Client: The target is an mRNA interferase from unclassified Lachnospiraceae.

Target sequence: MCRRGDIFWAELGRDADGSLQAGGRPVLVISNDKANEYSPIITIIPITSKMNKAKLPTHVLIEACGLTRLSIALAEQITSINKGRLGRKIGSIQQTAYVGLIKRAIGIQLCL

Starting minibinder: NLLEELEDEIDSLPDKDPDDLYAKYMKIVQKYVEEIEDEDLSSEEKSQKITELVEFAAKVFEKKLEKLAKKKR

The predicted pose of the binder on its target:
């Protein structure tokens, strides 16, 4: 069972052009909990520990919450995946200031 | 101390261009994380300080963004 704000290990597959986050990596669940409960499909934001990426207003720095190093959630790479791609639960951003920053980053990406 | 300096820098970020605001915030946090990494401390002590700093920074920045959103109403 996954909930909005959870961080899971996930297998995202390959990206032939190399622009998208791919392979095994942490992902942040952002779909609402009704969808998380009843749908085989969830919406996620990939997380990277590569700090050399260009900084965008859709990027959110996250520390701890189950992550072993300073990381960036990449809201511009919002994607849907089958729940079956989720591995182990790493942690959660719930009850942290990161929740608000993620919400704003999603709003920027989607013009909300 | 580092937290006070960090807070001052975040609070002093200009209100213009919101894309630039986010990029500058992230650079500020990374700068302070790198300063902690350079300290003569154990890995455990560095990890604890970095966690506290980044969580504090997120709270400060979220509060600043809330204030800016209210000003634009």

Consultant: The complexes are computer models, so every structure and binding outcome here is predicted rather than measured.

Client: What does A58→D do to the binder?

Consultant: It ranks far lower than the start. A58, in binder helix 3, sits against the target's Y98, and with aspartate the model finds no reliable binding arrangement. Burying a charge beside that aromatic ring is probably costly.

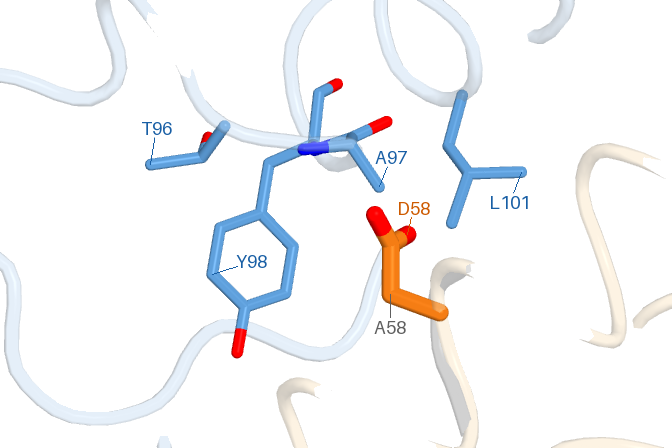
A58→D overlaid on the earlier pose near target Y98 and L101, with the old side chain gray, the new orange and target residues blue. In every panel, a dashed line is a polar contact in that particular model; only those that persist from model to model count as bonds in the text.

Client: And L65→A, further along that helix?

Consultant: This design ranks lower. L65 lies against the target's R104, whereas the alanine version cannot be placed with confidence. Leucine's reach may be needed to cover arginine's hydrocarbon stem.

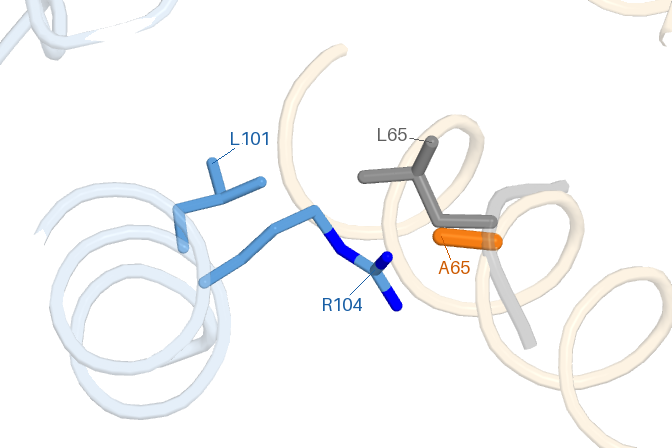
L65→A beside target L101 and R104.

Client: What about Y22→P in helix 2?

Consultant: It ranks higher and becomes the running best. Tyrosine touches the target's P57 and I108; proline keeps only P57, and the binder's D19 loses its own P57 contact. These losses don't explain the gain, though proline's rigidity might suit this early part of the helix.

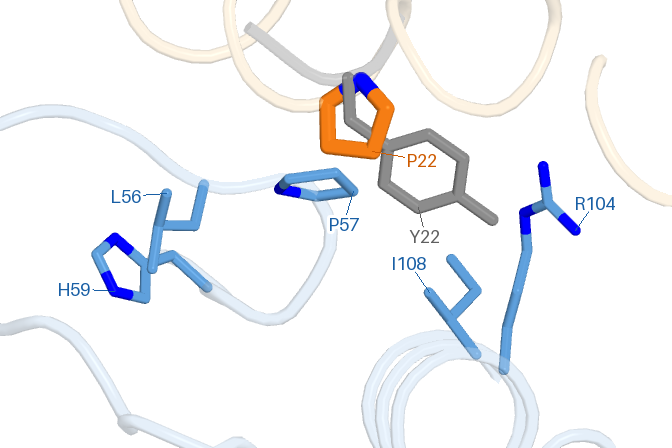
Y22→P with target P57 and I108.

Client: Suppose P22→Y comes with Q30→L and K63→E.

Consultant: The combination ranks far below the running best. Y22 regains the target's I108 and hydrogen-bonds to the backbone of L101. Binder position 30 trades faint contacts with M51 and K55 for packing against L61, while binder position 63 stays off the interface. The target's E63 meets the binder's T51 instead of I50. No single mutation can be blamed.

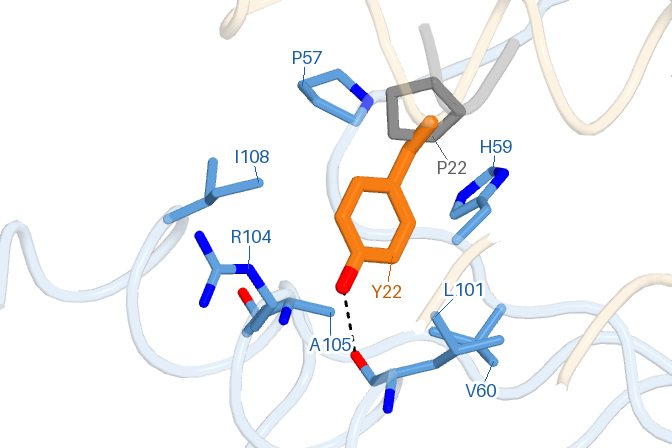
P22→Y among target P57, L101 and I108.

Client: How does V29→I fare?

Consultant: Far lower in the ranking. Both side chains rest on the target's L61 from helix 2, and the binder's T51 picks up E63. The contacts give no clear reason, but there may be little room for an extra carbon.

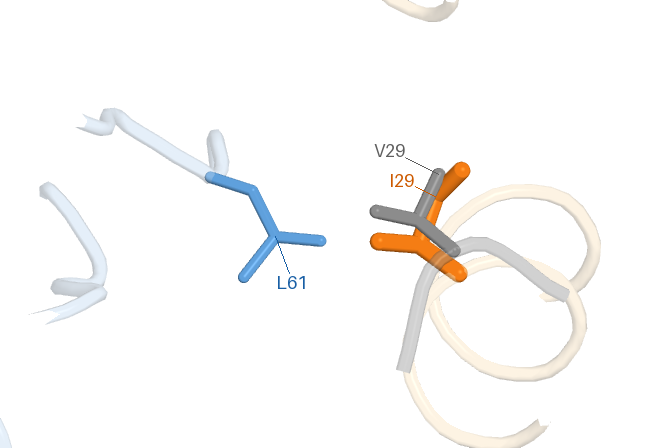
V29→I against target L61.

Client: Next door, Q30→R?

Consultant: That ranks lower. Glutamine only grazes the target's M51 and K55. Arginine presses against both and hydrogen-bonds to the M51 backbone, but brings positive charge close to K55. Repulsion plausibly outweighs the added contact.

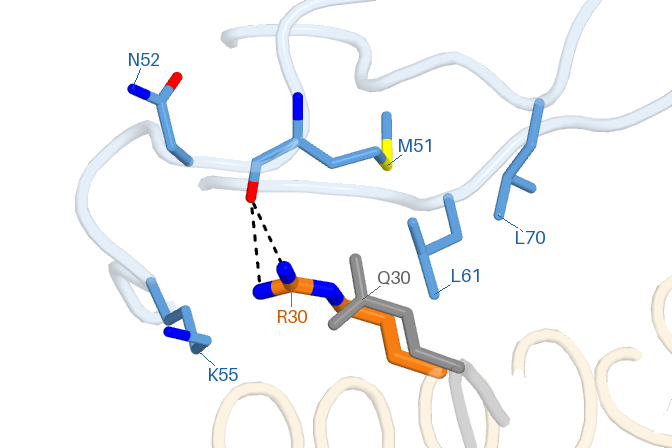
Q30→R near target M51 and K55.

Client: What happens with P22→Q, I50→V and L65→A?

Consultant: The design ranks much lower. Q22 skims the target around P57, V50 at the start of helix 3 hardly reaches E63, and A65 scarcely meets R104. Packing loosens at every mutated site, although only L65→A is known to hurt by itself.

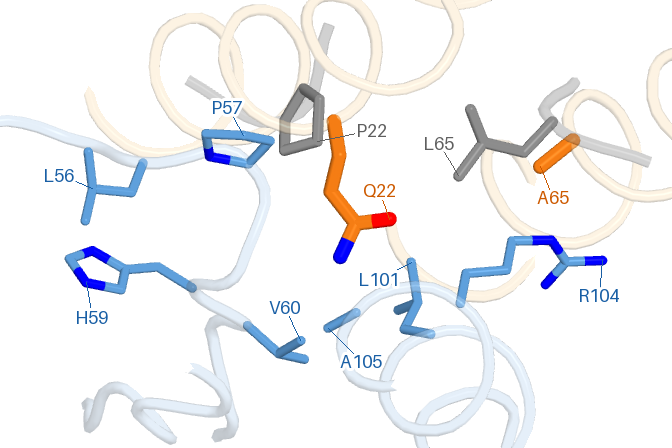
P22→Q and L65→A with target P57, L101 and R104.

Client: And I50→H, V54→N and L65→Q?

Consultant: These rank far lower too. I50 normally contacts the target's E63, V54 nestles among E63, L70 and Y98, and L65 covers R104. With all three made polar, no dependable complex emerges. Lost hydrophobic packing is a likely cause, but the individual shares are unknown.

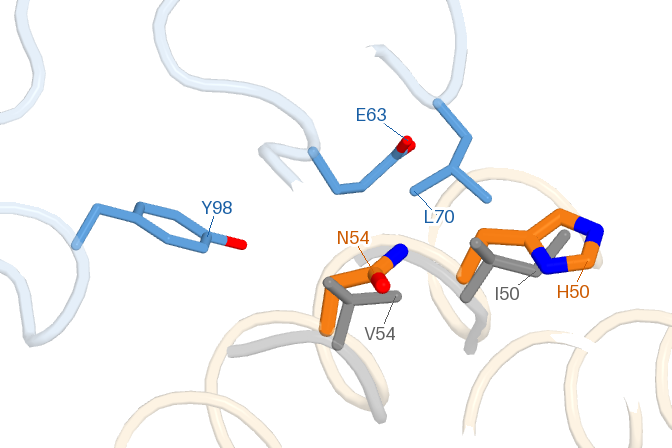
V54→N and I50→H overlaid on the earlier pose near target E63, L70 and Y98.

Client: How about A23→I, I50→K and L68→I?

Consultant: This ranks far higher, and all three mutations carry forward in the new running best. In helix 2, A23 just brushes the target's K55, while isoleucine lies across K55, L56 and P57. K50 keeps the E63 contact and offers a complementary charge. Position 68, in helix 3, has no lasting target contact either way. Better loop coverage and charge matching could both contribute, but this design cannot separate them.

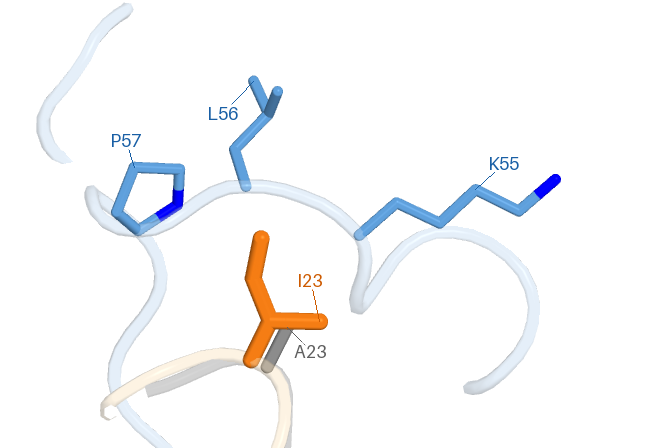
A23→I along target K55, L56 and P57.

Client: What does A58→L give?

Consultant: A far lower rank. Alanine's fit against the target's Y98 gives way to an uncertain placement of the binder. Since aspartate and leucine both fare badly despite their different chemistry, the space probably admits only a small side chain.

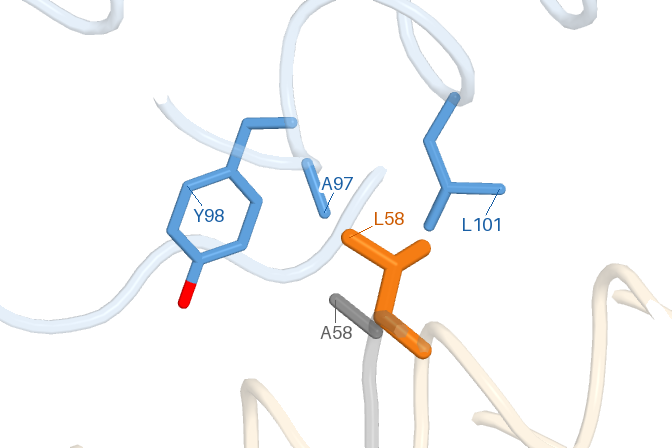
A58→L beside target A97, Y98 and L101.

Client: And I23→G?

Consultant: It ranks lower. Isoleucine's spread over the target's K55, L56 and P57 shrinks to a slight touch on K55. This supports a role for the I23 side chain, though glycine may also destabilize the helix.

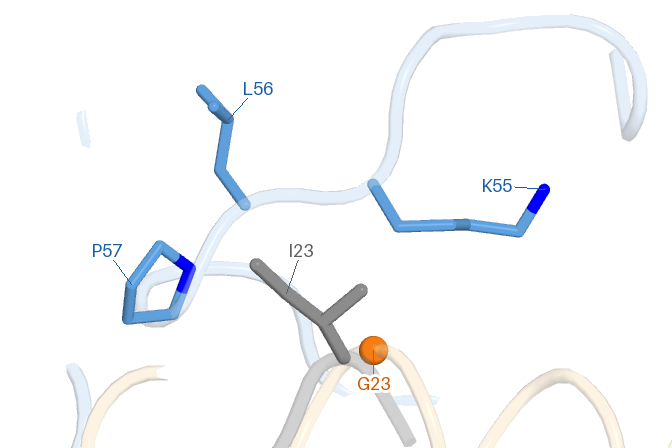
I23→G opposite target K55, L56 and P57.

Client: Where does P22→F land?

Consultant: It ranks below the running best. Phenylalanine keeps the target's P57 and adds R104 and I108. Elsewhere, the binder's D19 gains P57 and E62 gains A97, while K50 leaves E63. As with the original tyrosine, a wider reach brings no advantage; the ring may shift how the binder sits.

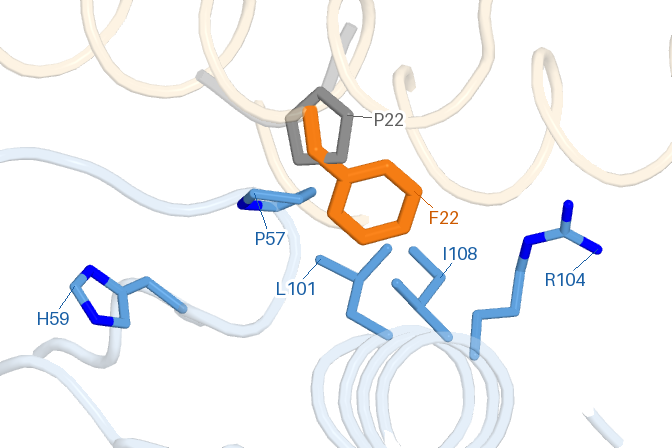
P22→F with target P57, R104 and I108.

Client: What about V29→N, K59→G and E62→R together?

Consultant: They rank much lower. Beforehand, V29 meets the target's L61, while in helix 3 K59 leans on A97 and E62 hovers near A97, G100, L101 and R104. Afterward, the model cannot settle on a complex. Polarity against L61, a floppier helix or repulsion from R104 could each be responsible.

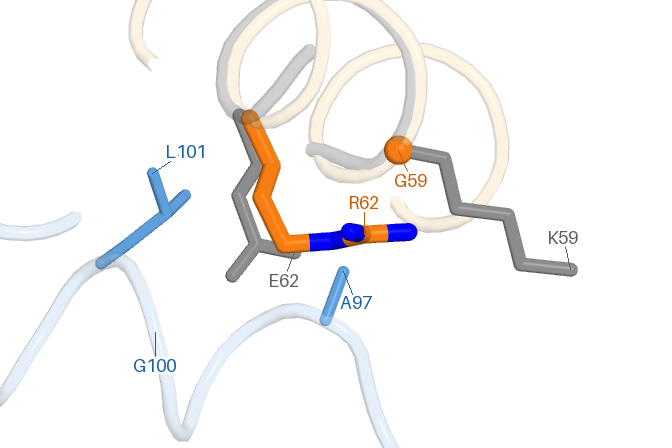
E62→R and K59→G near target A97, G100 and L101.

Client: And P22→F with V29→I and E62→N?

Consultant: Again the design ranks far lower. Its docking is too uncertain to say what replaces the contacts of P22 with the target's P57 and V29 with L61. The first two mutations each hurt alone, so this says little about asparagine at 62.

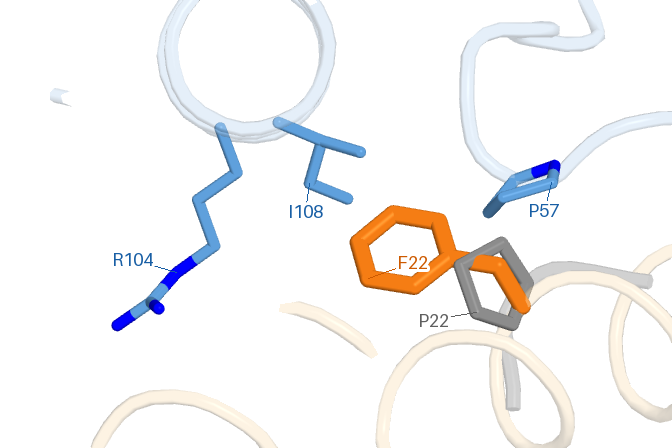
P22→F beside target P57, R104 and I108.

Client: What if the charge is reversed with K50→E?

Consultant: The rank falls sharply. Lysine sits against the target's E63, and glutamate leaves the binder without a trustworthy pose. Repulsion between the acids is the natural inference, since both neutral isoleucine and positive lysine are accommodated here.

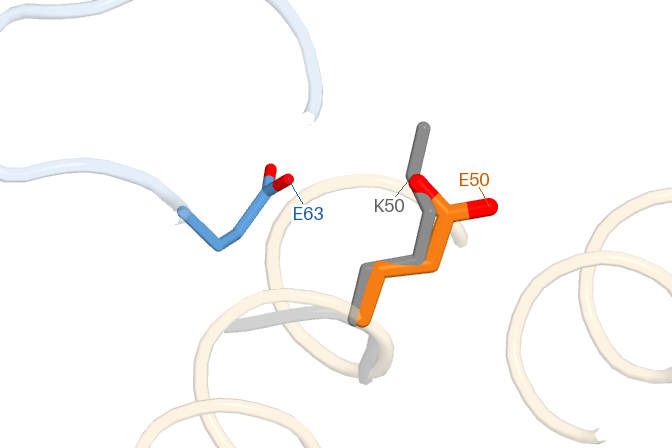
K50→E overlaid on the earlier pose beside target E63.

Client: How does E62→L compare?

Consultant: It ranks higher and takes over as the running best. Glutamate makes only glancing contact, whereas leucine settles onto the target's A97, G100 and L101. That nonpolar helical surface probably prefers a hydrophobic partner. The backbone of the binder's P18 also gains a hydrogen bond to R104.

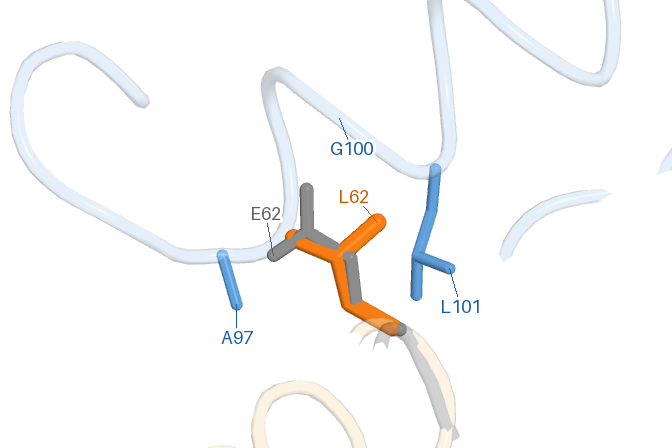
E62→L against target A97, G100 and L101.

Client: What comes of P22→Y, K27→D and E55→Q?

Consultant: The ranking is about level, so the running best stays. Y22 adds the target's I108 to P57, D27 in helix 2 comes just within reach of K55, and Q55 in helix 3 retains glutamate's contact with Y98. The binder's D19 gains P57 and Q30 gains M51, but the P18 hydrogen bond disappears. Gains and losses may cancel.

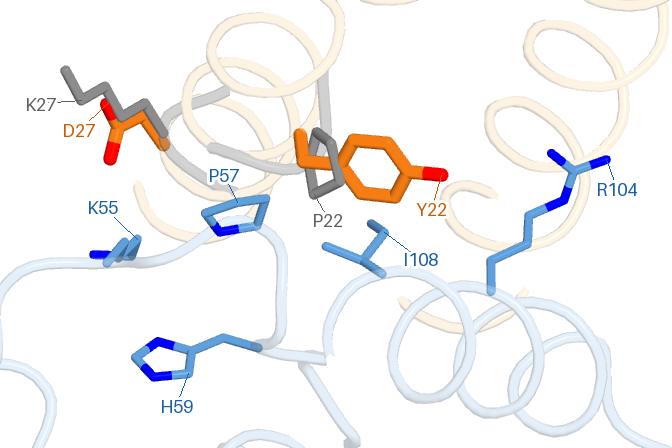
P22→Y and K27→D with target K55, P57 and I108.

Client: And Q30→L by itself?

Consultant: It ranks about the same and is not kept. Leucine turns weak contacts with the target's M51, K55 and L61 into firm packing on L61, while the binder's M26 slides from K55 to A54. Position 30 seems to tolerate a hydrophobic side chain without benefiting.

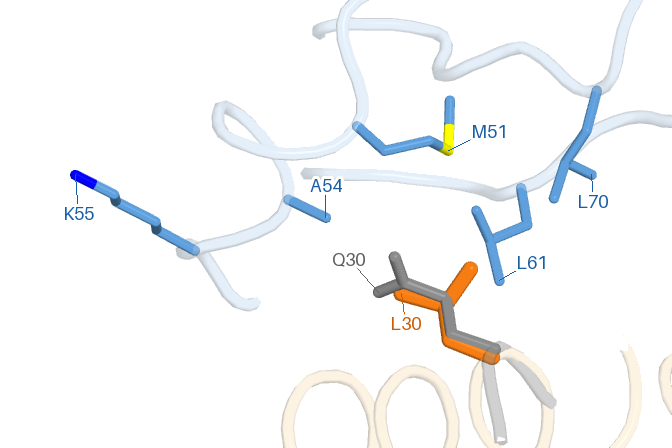
Q30→L among target M51, K55 and L61.

Client: What about D19→P, D20→N and V33→I, all in helix 2?

Consultant: The rank is essentially unchanged. D19's salt bridge to the target's R104 gives way to proline's light touch on P57, and position 20 remains out of contact. I33 meets the target's L70 more weakly than valine does, and the binder's V54 loses L70. These contacts appear dispensable, at least in this combination.

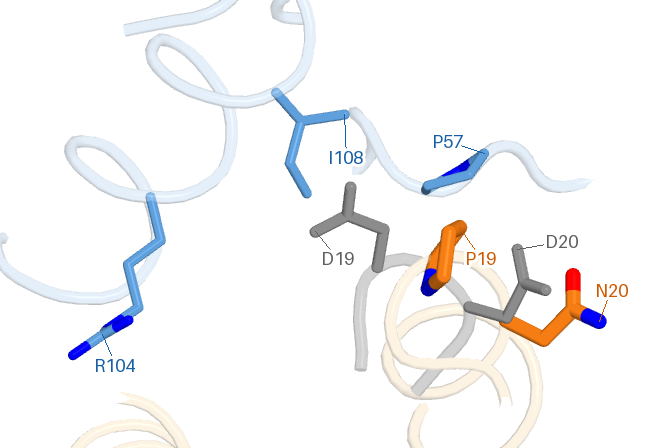
D19→P and D20→N near target P57, R104 and I108.

Client: Which design is best overall?

Consultant: The one carrying Y22→P, A23→I, I50→K, E62→L and L68→I. It ranks far higher than the start, with a confidently predicted interface.

Final sequence: NLLEELEDEIDSLPDKDPDDLPIKYMKIVQKYVEEIEDEDLSSEEKSQKKTELVEFAAKVFLKKLEKIAKKKR

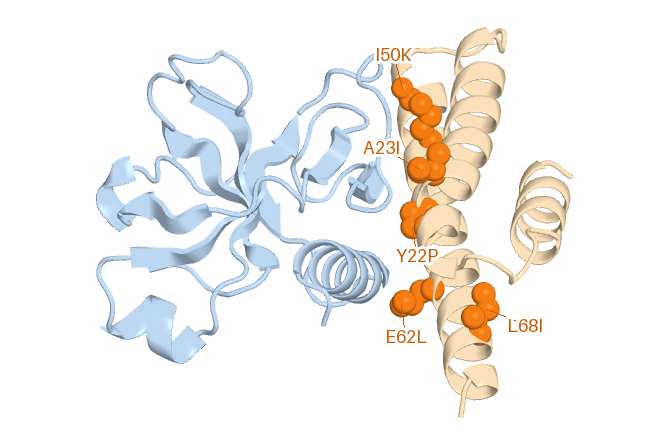
The final complex, with the target pale blue, the binder pale orange and side chains that differ from the start as orange spheres.

Client: So what does this target want from a binder?

Consultant: The predictions favor closely fitted, largely hydrophobic contacts from two helices. On helix 2, compact P22 meets the target's P57, I23 covers the K55–P57 loop, M26 spans K55, H59 and L61, and V29 fits against L61. On helix 3, V54 lies among E63, L70 and Y98, and a small A58 faces Y98. F61 and L62 cover the surface around L101, and L65 supplies a long nonpolar side chain against R104. M26 and F61 are never varied, so their importance is inferred from contacts alone.

Lysine at binder position 50 is compatible with the nearby E63, although that contact is not steady in the final model. Positions 19, 30 and 55 seem more forgiving. The predictions disfavor an acid at 50, arginine at 30, phenylalanine at 22, enlarging A58 or V29, and trimming I23 or L65.